# Fitting an antibody to a cyclophilin-like domain

The target is a cyclophilin TM1367-like domain-containing protein from Fonsibacter, possibly just one domain of it.

Target sequence: MLLKFDNFEIKLNLDKSETALKLAKLSSFKAQINTWGEEIYFETTNLGIKPDKNARDIVTFGEVAYWCEGHSIAIGFGKTPVSIDNEIRLVSKVNVFATFFTSAKILNNLKKLDNNHRVNVIM

The binding site spans strands bearing Trp36, Tyr41, Glu43 and Trp67, a helical stretch at Glu69, and loops around Gly37 and Pro81. The binder is an antibody Fv.

Starting design: VH: QVQLVQSGAEVKKPGSSVKVSCKASGYNLSLLRTHWVRQAPGQGLEWIGYIYPYKGKIEYNQNFKDKATITADESTNTAYMELSSLRSEDTAFYFCARETPHRFYWGQGTTVTVSS VL: DIQLTQSPSSLSASVGDRVTMSCKSSQSLNGDGGTPPYLAWYQQKPGKAPKLLIYWASNLESGVPSRFSGSGSGTDFTLTISSLQPEDIATYYCHQSISGVTFGGGTKLEIK

Numbering is sequential along each chain. Binder residues are marked VH or VL, and unmarked residues are the target's. Every structure and binding outcome here is computed, not measured.

## The CDR1 loops

What happens on changing VH leucine 31 to isoleucine? The candidate scores far below the starting design and yields no reliable pose. The leucine lies against Gly37, Lys79, Thr80 and Pro81, with a backbone hydrogen bond to Gly37. Isoleucine branches closer to the backbone, so shape may matter here beyond hydrophobicity.

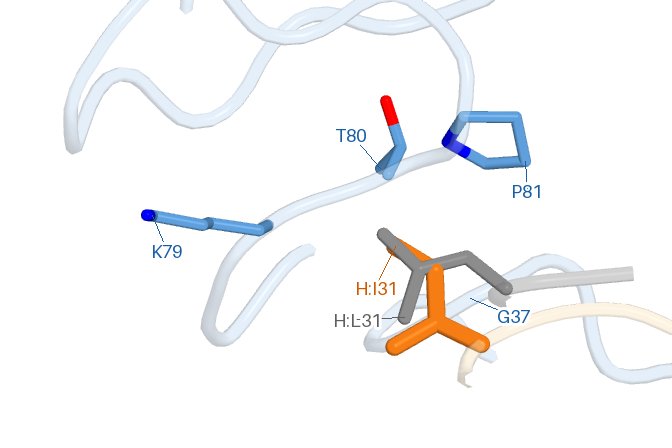
VH leucine 31 to isoleucine near Gly37 and Pro81, with the old side chain gray, the new one orange and target residues blue. The close-ups each come from a single predicted structure, whose polar contacts are dashed; only those that persist from model to model count as bonds in the text.

How about VH leucine 31 to phenylalanine with VL aspartate 32 to leucine? This comes out behind in the prediction, again with an uncertain pose. The ring may crowd the leucine's niche, and replacing VL Asp32 removes a salt bridge to Arg118. Either could be responsible.

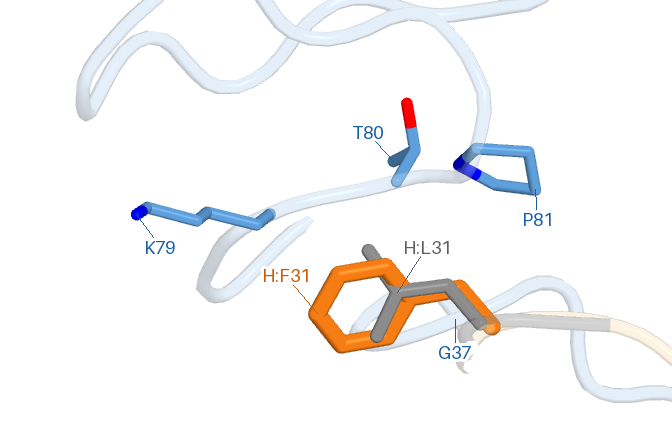
VH leucine 31 to phenylalanine beside Gly37, Lys79, Thr80 and Pro81.

What follows from VH leucine 32 to arginine plus VH arginine 33 to isoleucine? The pair underperforms badly in silico, and no dependable complex emerges. VH Leu32 rests on Pro81, while VH Arg33 grazes Thr35 and Asn115. Exchanging their nonpolar and charged characters plausibly mismatches both surroundings.

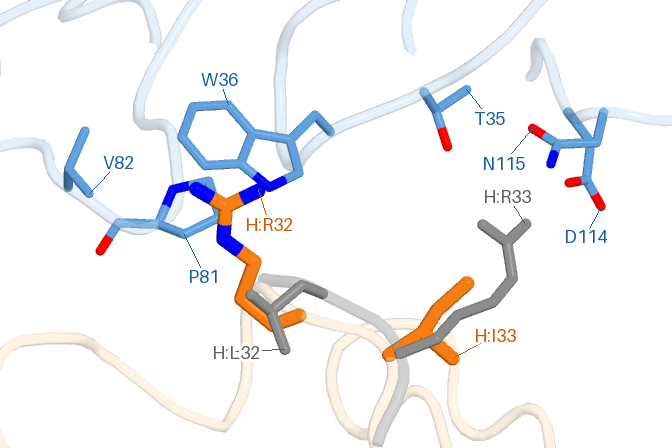
VH leucine 32 to arginine and VH arginine 33 to isoleucine, laid onto the earlier pose near Thr35, Pro81 and Asn115.

## The CDR3 loops and the target's strands

Where does VH histidine 102 to tyrosine with VL isoleucine 98 to leucine lead? The candidate comes out far ahead in the prediction and becomes the running best, carrying both substitutions forward. The histidine only brushed Tyr41, whereas tyrosine packs against Tyr41, Glu43 and Trp67 and hydrogen-bonds to Ser72. VL residue 98 skims Gln32 either way. The larger ring is the likelier cause, though it is not tested alone.

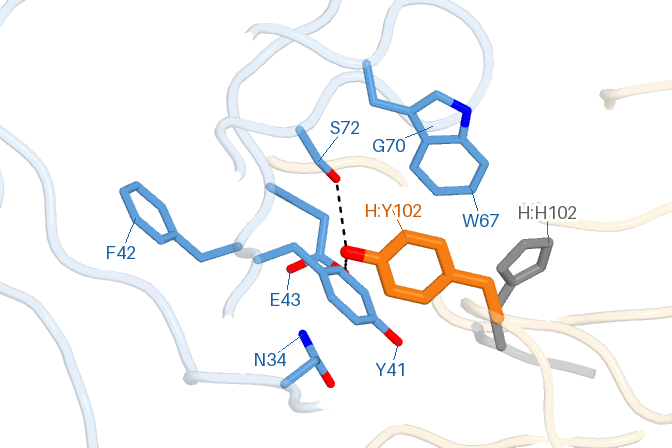
VH histidine 102 to tyrosine among Tyr41, Glu43, Trp67 and Ser72.

What about VH tyrosine 52 to phenylalanine and VH proline 101 to isoleucine? Together they score far below the running best, leaving the pose unresolved. VH Tyr52 hydrogen-bonds to Thr35 and the Gly37 backbone, and VH Pro101 nestles among Trp36, Tyr41, Trp67 and Val91. Losing either the hydroxyl or the compact, rigid ring could explain this.

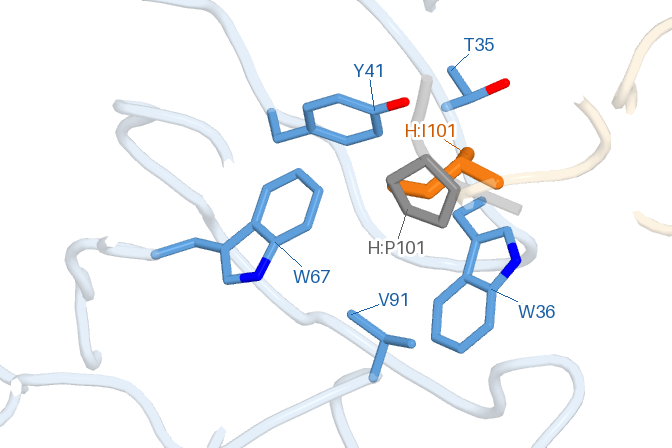
VH proline 101 to isoleucine amid Trp36, Tyr41, Trp67 and Val91.

## Polar side chains across the interface

How does VH asparagine 28 to leucine fare? It scores about level with the running best and is not kept. Both residues touch Pro81 and bond to it backbone to backbone, which probably explains the tolerance.

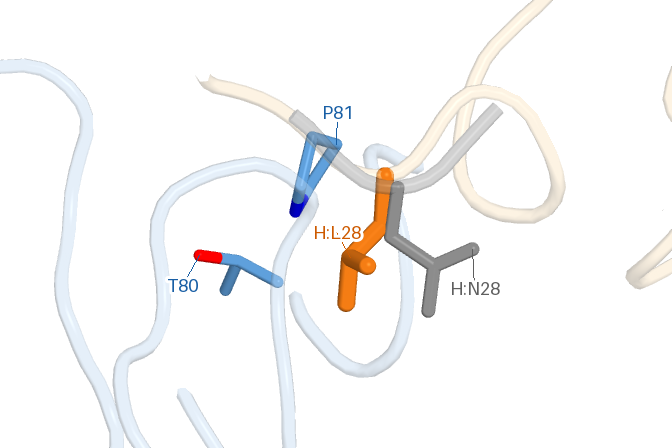
VH asparagine 28 to leucine next to Thr80 and Pro81.

And VH tyrosine 54 to phenylalanine with VL tyrosine 38 to phenylalanine? This candidate underperforms in silico. The rings keep their packing, but VH residue 54 loses its hydrogen bond to Glu38 and VL residue 38 its bond to Glu43. The Glu38 bond also vanished in the previous candidate without evident cost, so suspicion leans toward Glu43.

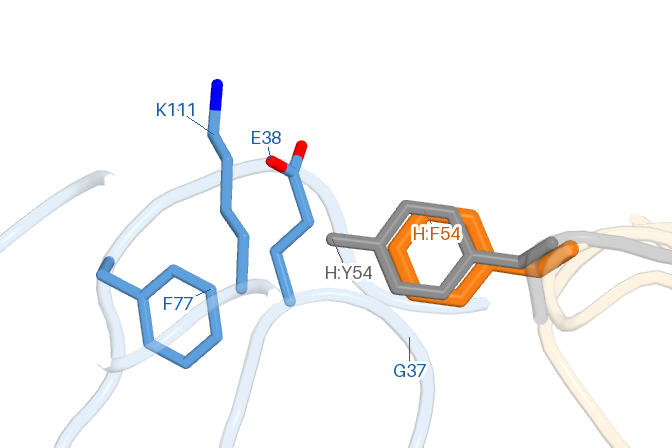
VH tyrosine 54 to phenylalanine near Gly37, Glu38, Phe77 and Lys111.

What does VH arginine 103 to histidine do? It falls far behind in the prediction, with no trustworthy pose. The arginine makes only glancing contact with Trp67 and Val91, too little to explain the drop.

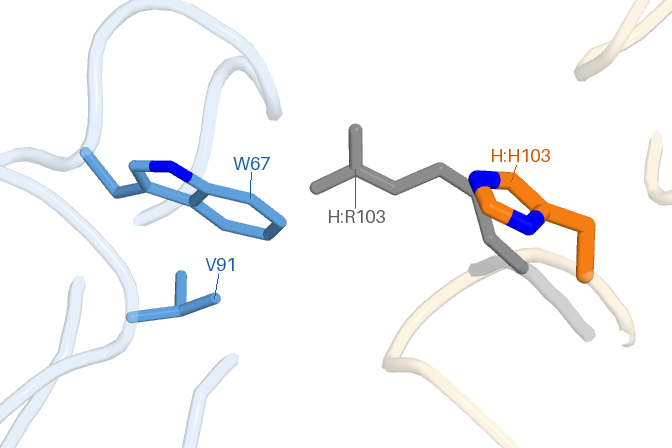
VH arginine 103 to histidine beside Trp67 and Val91.

What comes of VH tyrosine 52 to asparagine? The candidate scores far below the running best and cannot be placed with confidence. Asparagine can form hydrogen bonds, but probably lacks the reach to meet Thr35 and Gly37 as tyrosine does.

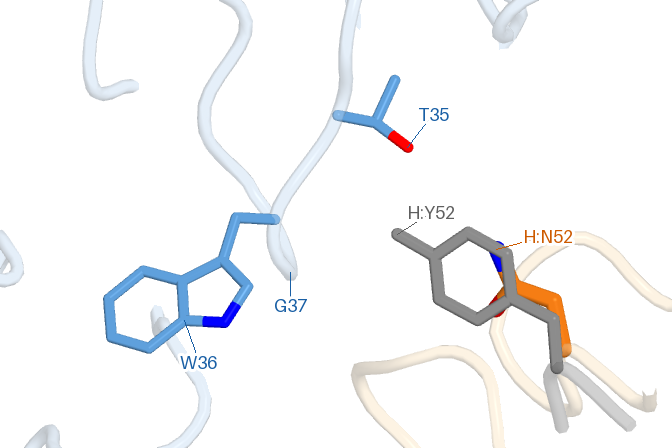
VH tyrosine 52 to asparagine near Thr35, Trp36 and Gly37.

How about VH tyrosine 52 to aspartate with VL threonine 35 to isoleucine? This underperforms severely in silico, also without a settled pose. Aspartate is as short as asparagine and adds a charge, while isoleucine removes a hydroxyl beside Glu43 and Thr44. Their shares cannot be separated, but no replacement tried for VH Tyr52 keeps a hydroxyl at the end of a ring.

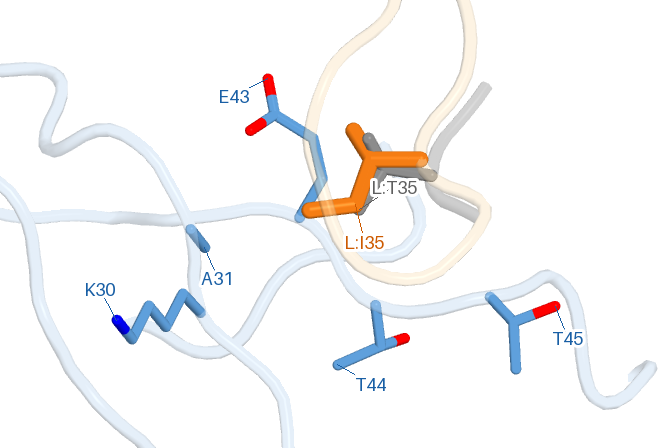
VL threonine 35 to isoleucine near Ala31, Glu43 and Thr44.

## From the Pro81 loop to Trp67 and Glu43

What results from VH tyrosine 27 to isoleucine? It outperforms the running best in silico and takes its place. The tyrosine hardly reached Pro81, but isoleucine sits against both Pro81 and Val82, a nonpolar patch that seems to suit an aliphatic side chain. The gain comes despite VH Tyr54 losing its bond to Glu38.

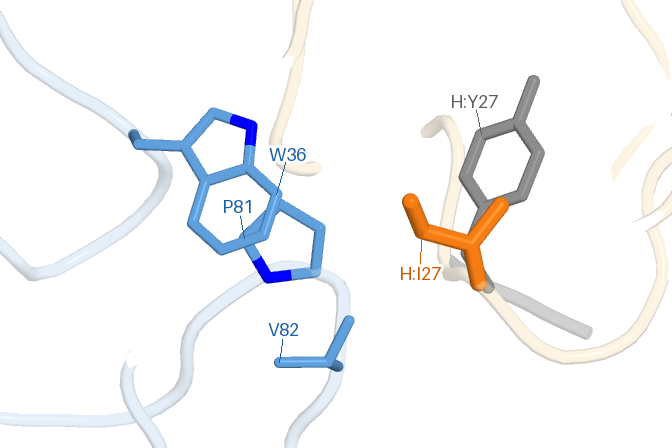
VH tyrosine 27 to isoleucine beside Trp36, Pro81 and Val82.

Where does VH arginine 103 to glutamine land? It comes out far behind in the prediction. Arginine now leans on Trp67, whereas glutamine makes no lasting contact, and neighboring VH Tyr102 lets go of Tyr41 and Ser72. Taken with the histidine result, this suggests that arginine's length or charge helps position the loop.

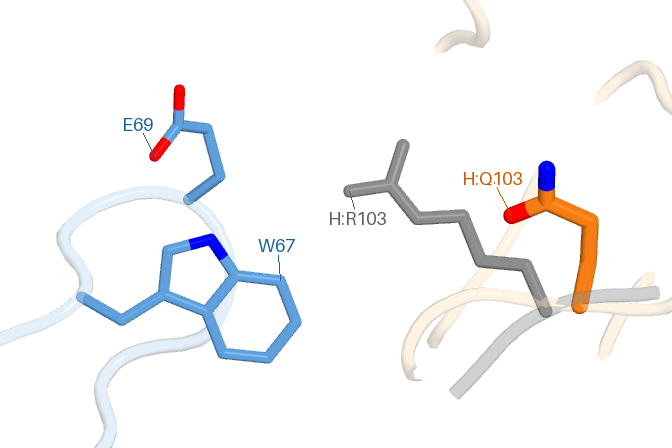
VH arginine 103 to glutamine near Trp67 and Glu69.

What happens with VL proline 37 to arginine? The candidate scores far above the running best and replaces it. Proline had no stable contact, but arginine lies along Glu43, forms a salt bridge with it and hydrogen-bonds to the Gly70 backbone. A long, positive side chain appears well matched to these oxygens. VH Tyr102 also shifts, trading Tyr41 and Ser72 for hydrogen bonds to Trp67 and Glu69.

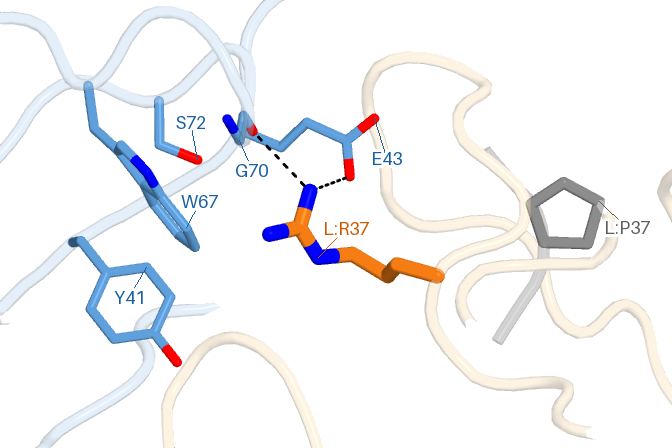
VL proline 37 to arginine near Glu43, Trp67 and Gly70, with the old binder laid onto the new pose.

How does VH threonine 100 to isoleucine turn out? It underperforms heavily in silico. Both residues contact Trp36, but the neighbors change: VH Glu99 loses a backbone hydrogen bond to Trp36, VH Pro101 leaves Val91, and VH Tyr102 loses its bond to Trp67. The added bulk or missing hydroxyl may displace the loop, outweighing new bonds elsewhere.

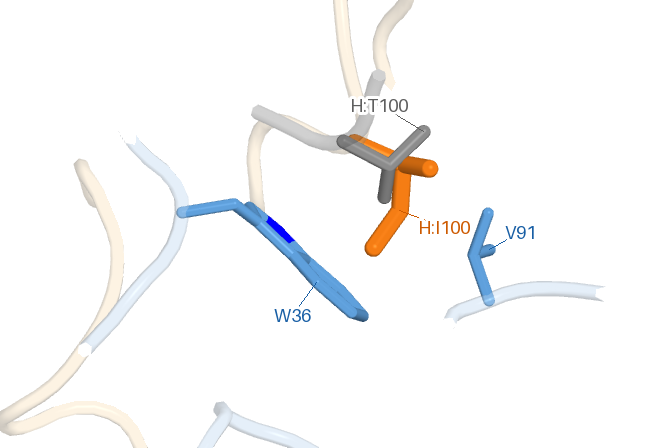
VH threonine 100 to isoleucine beside Trp36 and Val91.

What about VH tyrosine 102 to serine together with VL arginine 37 to glutamate? The pair scores far below the running best. Tyrosine engaged Trp67, Glu69, Val91 and Ser92, while serine merely brushes Tyr41 and Trp67. Glutamate holds no contact, presumably repelled by Glu43. Both losses may contribute.

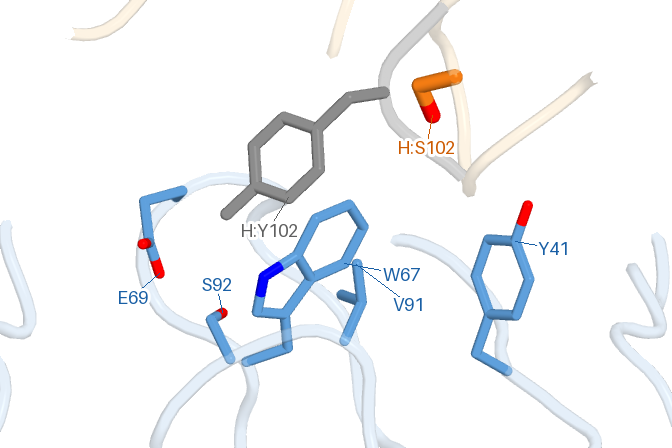
VH tyrosine 102 to serine near Tyr41, Trp67, Glu69, Val91 and Ser92.

What follows from VH proline 101 to threonine with VL leucine 98 to glycine? This candidate comes out behind in the prediction. Threonine keeps Trp67 but gives up Trp36, Tyr41 and Val91, and glycine drops a faint touch on Gln32. The lost proline packing looks more important, though the substitutions are not separated.

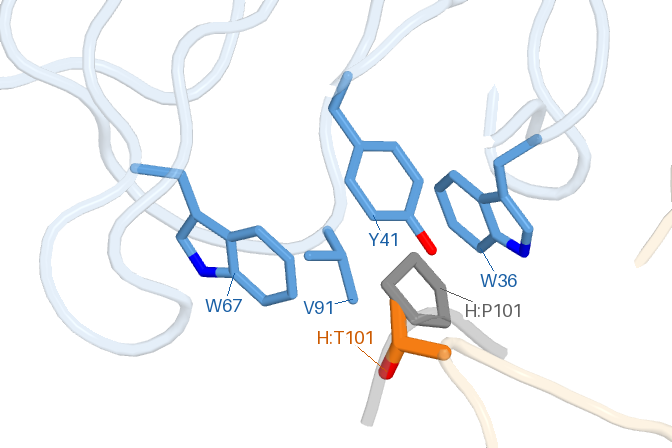
VH proline 101 to threonine among Trp36, Tyr41, Trp67 and Val91.

## The whole interface

The best design combines VH tyrosine 27 to isoleucine, VH histidine 102 to tyrosine, VL proline 37 to arginine and VL isoleucine 98 to leucine. It comes out far ahead of the start in the prediction, with a confidently modelled interface.

Final design: VH: QVQLVQSGAEVKKPGSSVKVSCKASGINLSLLRTHWVRQAPGQGLEWIGYIYPYKGKIEYNQNFKDKATITADESTNTAYMELSSLRSEDTAFYFCARETPYRFYWGQGTTVTVSS VL: DIQLTQSPSSLSASVGDRVTMSCKSSQSLNGDGGTPRYLAWYQQKPGKAPKLLIYWASNLESGVPSRFSGSGSGTDFTLTISSLQPEDIATYYCHQSLSGVTFGGGTKLEIK

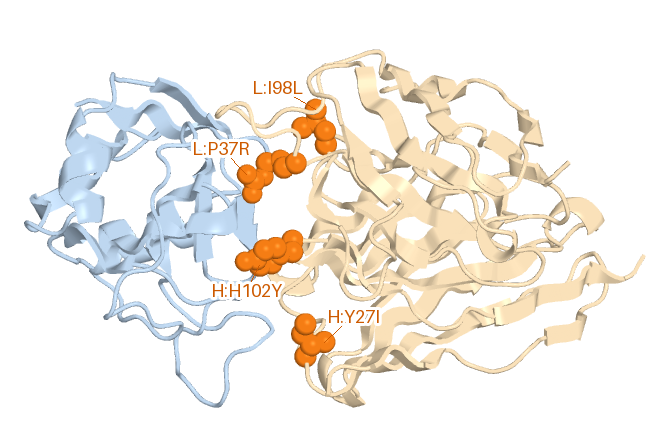
The final complex, with the target pale blue, the binder pale orange and side chains that differ from the start as orange spheres.

Around Pro81, the predictions favor aliphatic side chains: isoleucine at VH 27 and leucine at VH 31 and 32, with VH 28 accepting asparagine or leucine. The aromatic patch of Trp36, Tyr41 and Trp67 appears best served by VH Thr100, Pro101 and Tyr102, supported by VH Arg103. Among polar contacts, they favor VH Tyr52 reaching Thr35 and Gly37, VL Arg37 pairing with Glu43 and, less certainly, VL Asp32 facing Arg118.

They argue against shortening VH Tyr52 or Arg103, placing isoleucine at VH 31 or 100 and, on the evidence of paired substitutions, replacing VH Pro101, removing hydroxyls near Glu43 or facing it with a negative charge. Throughout, the predictions favor matching shape, reach and charge to each patch over simply adding hydrophobicity.